# Side-chain changes in a minibinder against a DUF7662 domain

The target was a DUF7662 domain-containing protein from Alphaproteobacteria. Its binding site centred on a loop of glycines and hydrophobic residues, flanked by helices bearing charged side chains.

Target sequence: MSKYDPLRRFLRRRGTKDVLLTFNEIERIIGGFLPKAAEAPGWWSNTQSPERNRIQSAAWLDAGYHAEPCKERERIRFRQNIDPK

Starting binder, 94 residues: SFEEEIRELIEAVEALIRQVDDPETKRFFVRALQQIIRALQEARRAARRGSASAAEIRDMYEDVLYQLRRGYRVIAAHIERERRRRRGGGRRRR

This is the structural model for those sequences.
């Protein structure tokens, strides 16, 4: 169970196509502050590989979403991935 | 130097948390601070064992400082909002 599991549960429960969250909102969901690395857009990458086991992306990917950093700082858009293949 | 700044920030954040009125929000801030303290303990262990490079140790300490500074800003802003509501003076807001 990862620090980001509450985000997975939140997104799964929400179930809508498009979820917009600020860093503050994400932090309230996960029960802690995001790391410095989260300020970089690459931290929100949707790529998973055996070499890069990113615990944060597992949460939103397992919930069926892709993360997209917004132009605005400290804001992330989660879009449902409706093409599972 | 990291240790001195971290100690000061932890004390400052603890002092701010005591000023939070909303119990749910206070519990969130307490848990968030506890996570930061665990990360500090991890950095200390890695430094003692020599199991990580100097750069990796520095990054761990810098992340602890980052989260403490963010915590301070977030908590202070929350307290200010609570104080404005109590005075009935979120002001004659438009």

All structures and effects on binding described here were computed, and none was measured in a laboratory.

The site comprised the target's loop from G31 to P35, its helical residues F23, N24, E27, R28, K36 and E39, and E74 in another loop. The binder met it with helices 2 and 3. Each step made one change to the incumbent, the best design up to that point.

## Binder helix 2 and the target loop

Step 1, A32G, was predicted to impair binding severely. Binder A32 had rested against target F33, and with glycine the complex had no reliable pose. Glycine removes the methyl group and favors helices less than alanine does, and either effect may have mattered.

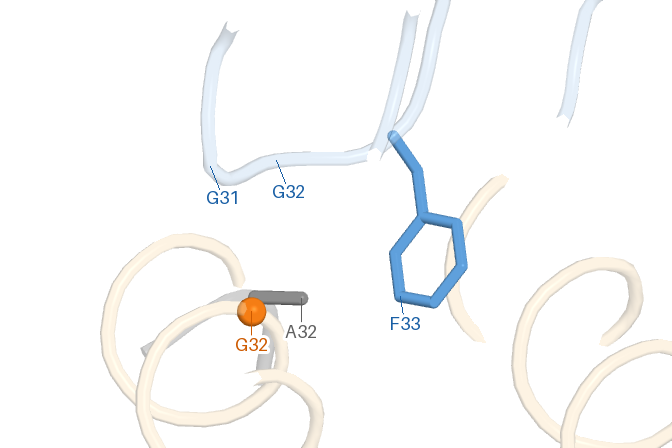
A32G near target G31, G32 and F33, with the old side chain in gray, the new one in orange and target residues in blue. These views use one predicted model apiece and draw its polar contacts as dashes; a bond that most other predictions lack is treated as absent in the text.

With I36M in step 2, the modelled interaction became much weaker. Binder I36 had only grazed target F33, yet the variant could not be placed with confidence. So light a contact does not explain the loss, though isoleucine may have supported the binder's own packing.

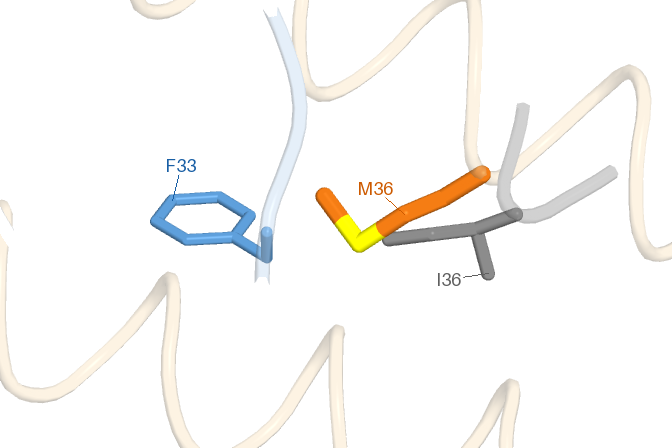
I36M near target F33.

Step 3, A32L, was predicted to impair binding greatly. The alanine's contact with target F33 gave way to an uncertain pose. Leucine is also hydrophobic and suits helices, so its bulk was the likely problem.

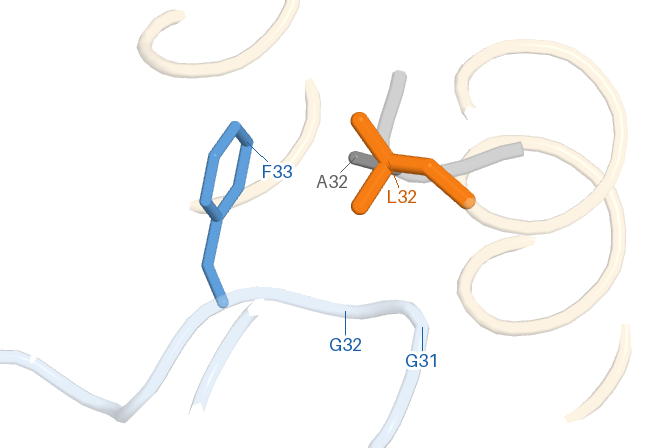
A32L beside target G31, G32 and F33.

F29Q, in step 4, weakened the modelled interaction. Binder F29 had lain against target F33, which glutamine hardly reached. Binder F28 gained a contact with F33, but this apparently did not make up for replacing an aromatic neighbor with a polar one.

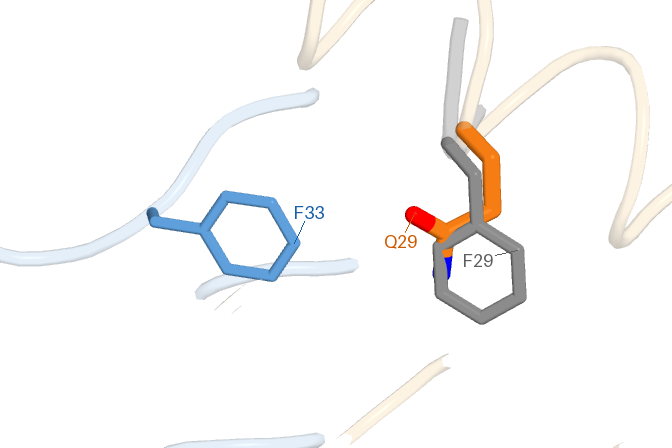
F29Q beside target F33.

Step 5, A32H, made the modelled interaction far weaker, and no dependable pose replaced the one with alanine against target F33. Together with glycine and leucine, histidine suggested that this position needed a side chain but had room for only a small one.

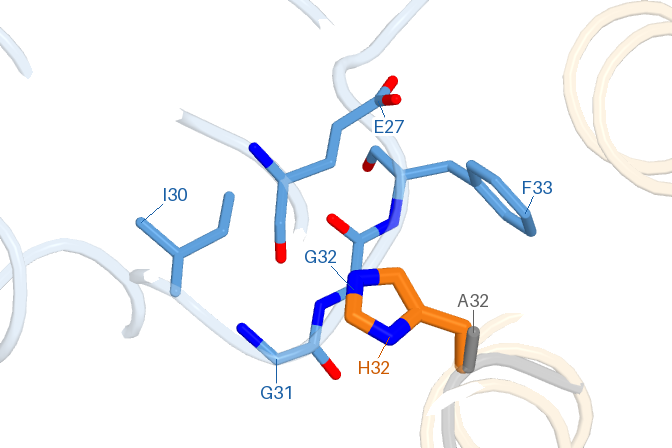
A32H laid onto the earlier design's pose, with target E27, I30, G31, G32 and F33.

In step 6, F28W was predicted to impair binding sharply. Tryptophan kept binder F28's contacts with target E27, R28 and G31 and extended to G32 and F33. Binder I36 also settled against F33, but binder F29 lost that residue and binder D63 lost its packing with target P35. The larger ring seems to have gained contacts at the cost of the overall fit.

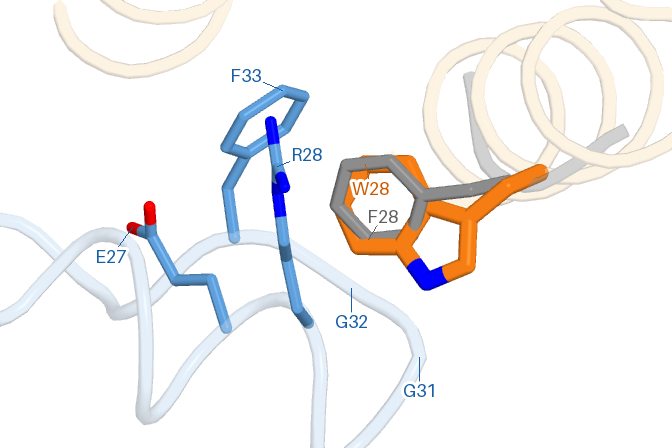
F28W with target E27, R28, G31, G32 and F33.

F28N, in step 7, left the modelled interaction much weaker, with no trustworthy pose. Phenylalanine had covered target E27, R28 and G31. A flat ring can lie on exposed glycine backbone and the carbon stems of charged residues, and asparagine was probably too small and polar to do so.

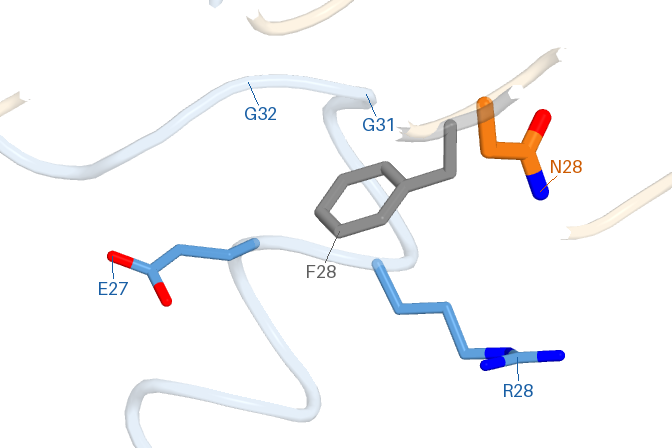
F28N with target E27, R28, G31 and G32.

Step 8, R31D, was predicted to improve binding, and the variant became the incumbent. Binder R31 had only brushed target G31, and aspartate made no lasting contact with the target, so direct contacts did not explain the gain. Reversing the charge may have eased repulsion from basic target residues such as R28.

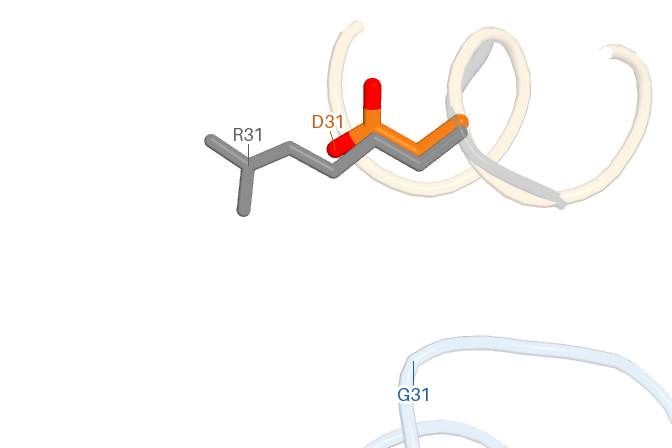
R31D near target G31.

## Binder helix 3 and the loop's flanks

In step 9, the modelled interaction weakened with Q67M, made like the following changes on the R31D incumbent. Binder Q67 had lightly touched target F33, L34 and P35, whereas methionine sat against F33 alone. The added hydrophobic contact did not help, perhaps because a polar amide better suited the loop's exposed backbone.

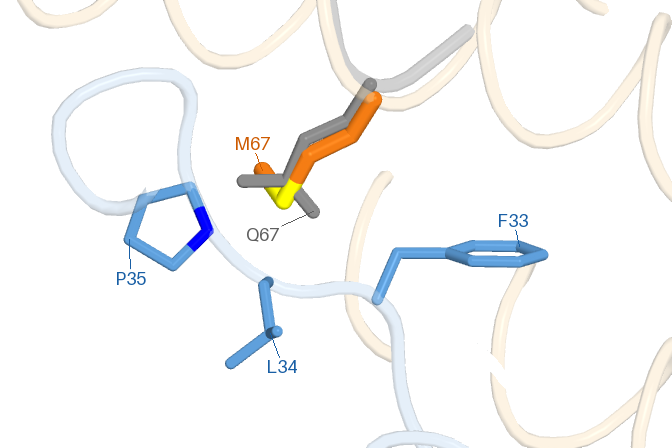
Q67M with target F33, L34 and P35.

Step 10, Y66K, was predicted to impair binding heavily. Binder Y66 had stacked against target P35, K36 and E39 and hydrogen-bonded to E39. Lysine could in principle pair with that glutamate, but the pose became unreliable, suggesting that charge was no substitute for the ring and its hydroxyl.

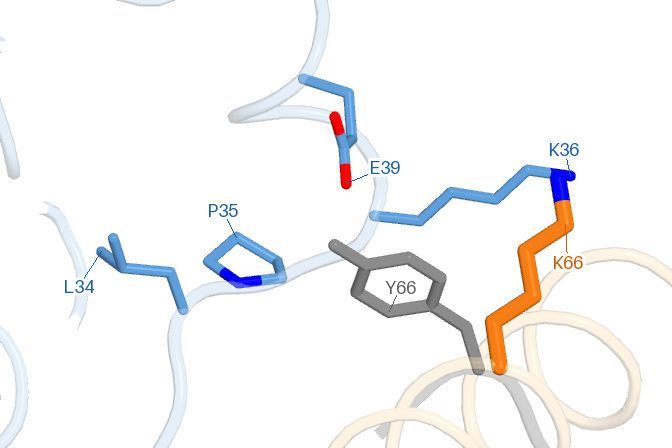
Y66K laid onto the earlier design's pose, with target L34, P35, K36 and E39.

The modelled interaction also became far weaker with R70A in step 11. Binder R70 had formed salt bridges with target E27 and E74, hydrogen-bonded to N24 and pressed against F23 and F33. Alanine offers neither the charge nor the reach for this mixed acidic and aromatic patch, which probably explains why no convincing pose remained.

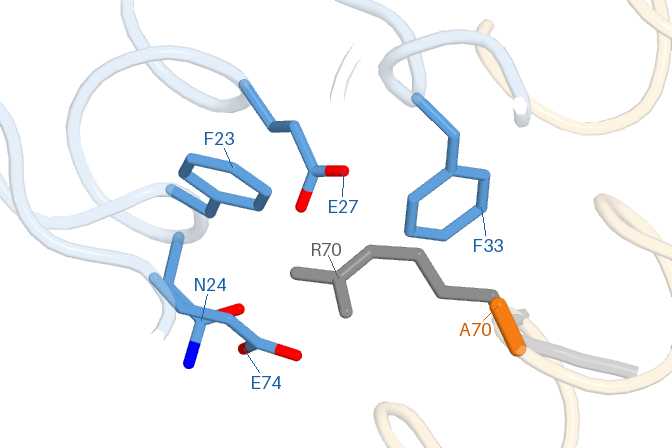
R70A laid onto the earlier design's pose, with target F23, N24, E27, F33 and E74.

## Ring and backbone contacts on both helices

Step 12, F28E, was predicted to impair binding severely and left the pose unresolved. Binder F28 had again covered target E27, R28 and G31. Glutamate might have attracted R28, but it would also have faced E27 and lacked the flat nonpolar surface that this patch appeared to need.

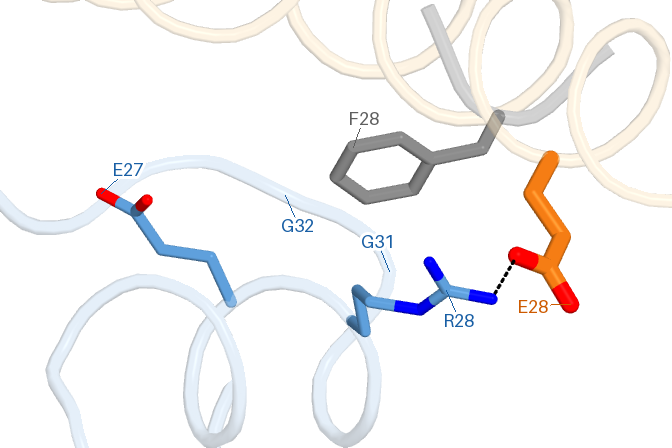
F28E with target E27, R28, G31 and G32.

Y66H, in step 13, greatly weakened the modelled interaction. Histidine still lay against target K36 and E39 but lost tyrosine's contact with P35 and its hydrogen bond to E39. The smaller ring was evidently unable to span the same surface.

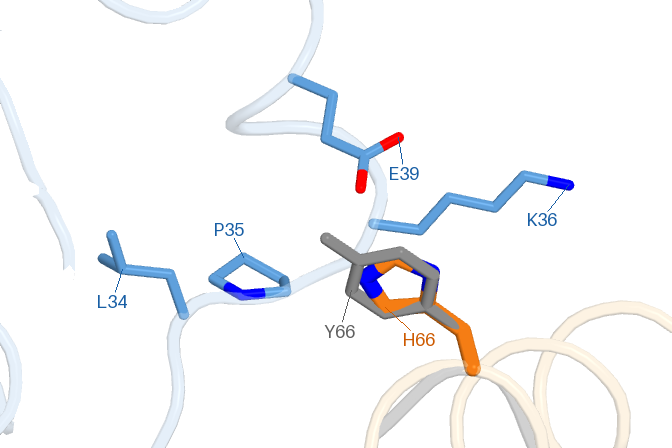
Y66H with target L34, P35, K36 and E39.

In step 14, Q35T was predicted to impair binding by a wide margin. Binder Q35 had hydrogen-bonded to the backbone of target G31, while threonine held no consistent contact, and binder F29 lost its contact with target F33. Threonine was probably too short to reach the loop, and its branched shape is also less suited to a helix.

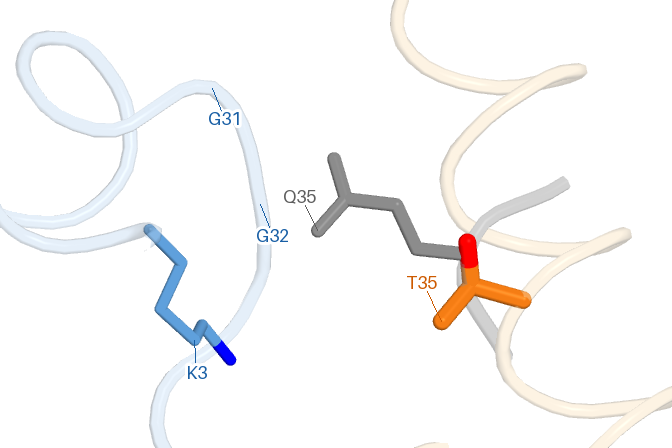
Q35T with target K3, G31 and G32.

Step 15, F29W, made the modelled interaction much weaker. Both the old and the new ring lay against target F33, so the contacts did not account for the result. The larger indole may have fitted poorly there.

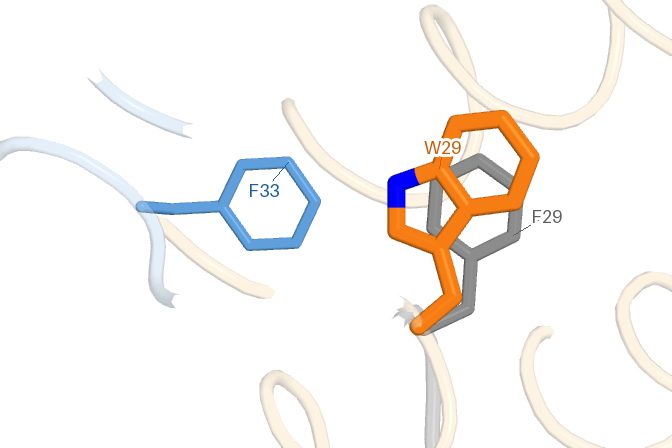
F29W beside target F33.

D63I, in step 16, was predicted to impair binding. Binder D63 had hydrogen-bonded to the backbone of target K36. Isoleucine's side chain cannot make such a bond, and it kept no stable target contact. Binder Q67 gained a hydrogen bond to the backbone of target F33, which apparently did not compensate.

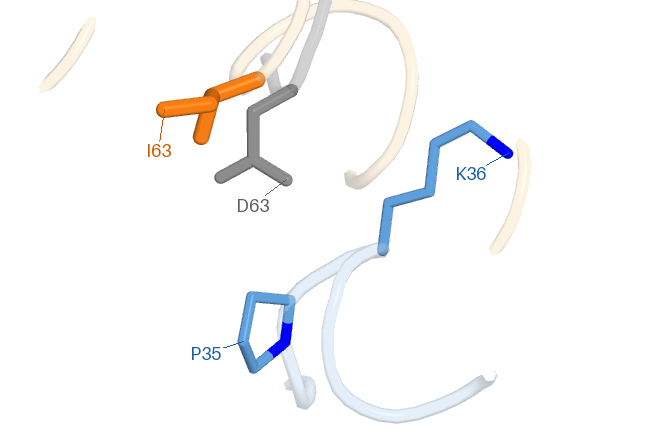
D63I near target P35 and K36.

Step 17 repeated F28N, now alongside binder D31, and the modelled interaction again became far weaker. The ring's contacts with target E27, R28 and G31 were once more replaced by an uncertain pose, supporting the inference that asparagine could not cover this patch.

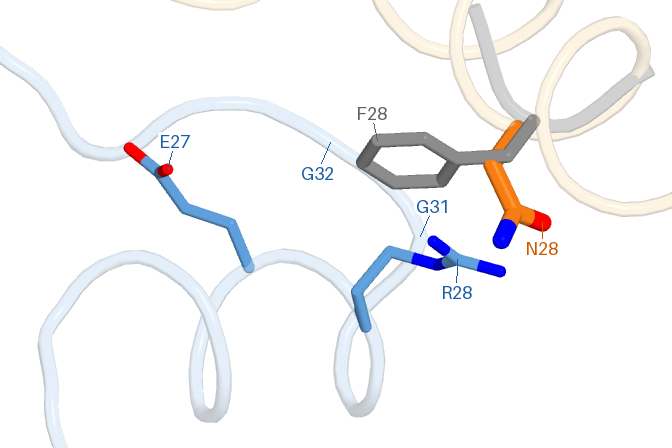
F28N laid onto the earlier design's pose, with target E27, R28, G31 and G32.

With D63N in step 18, the modelled interaction grew stronger, and the variant became the incumbent. Asparagine kept the hydrogen bond to the backbone of target K36 and added contact with P35. Binder Q67 also gained hydrogen bonds to the backbone of target F33 and L34. Unlike isoleucine, the neutral amide preserved aspartate's shape and hydrogen bonding, and losing the charge may have let it sit closer to the loop.

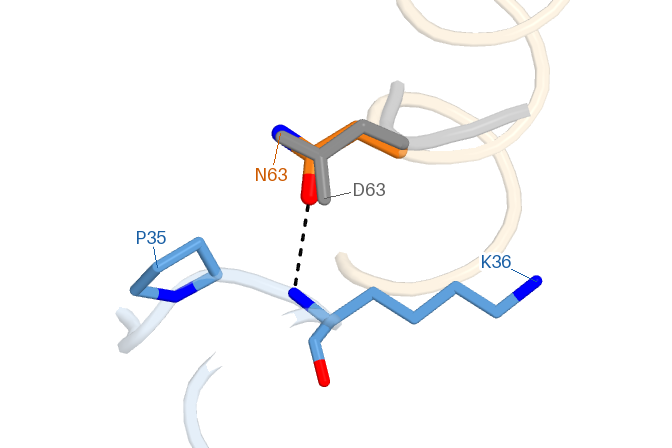
D63N beside target P35 and K36.

Step 19 applied Q67M to this new incumbent and was predicted to impair binding. Methionine retained the contact with target F33 but lost glutamine's hydrogen bonds to the backbone of F33 and L34. As in step 9, this stretch of the loop appeared to prefer a polar partner.

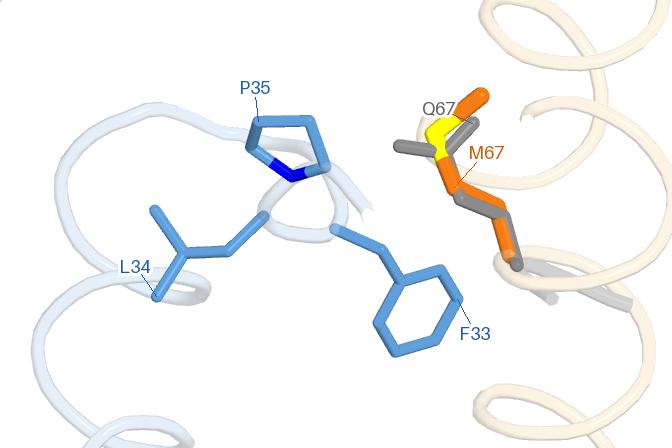
Q67M with target F33, L34 and P35.

## The resulting interface

The best design carried R31D and D63N. It was predicted to bind far better than the starting binder, and its interface was modelled with confidence.

Final binder: SFEEEIRELIEAVEALIRQVDDPETKRFFVDALQQIIRALQEARRAARRGSASAAEIRDMYENVLYQLRRGYRVIAAHIERERRRRRGGGRRRR

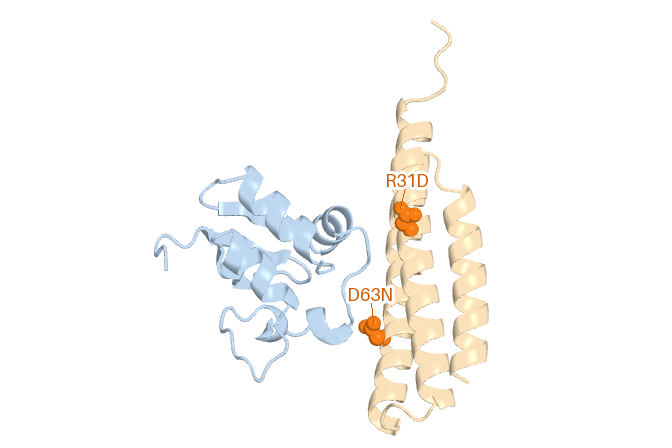
The whole final complex, with the target in pale blue, the binder in pale orange and the side chains that differ from the start as orange spheres.

The predictions favored a closely fitted surround for target F33, formed by binder F29, A32, Q67, R70 and V74. On helix 2, they favored phenylalanine at 28 and 29, alanine at 32, isoleucine at 36 and a glutamine at 35 to reach the backbone of target G31. At binder position 31, on the edge of the interface, aspartate was preferred to arginine.

On helix 3, they favored the neutral amides N63 and Q67 against the target's backbone, Y66 across target P35, K36 and E39, and R70 between target E27 and E74. Salt bridges from binder E62 to target K36 and from binder R73 to target E74 completed the interface, although those positions, like binder V74, were never varied.

The changes to avoid, according to the predictions, were enlarging either phenylalanine to tryptophan, replacing the interface rings with smaller polar or charged groups, altering the size of binder residue 32, shortening binder Q35 or R70, and putting hydrophobic side chains at binder positions 63 and 67, where the target's backbone offered hydrogen bonds.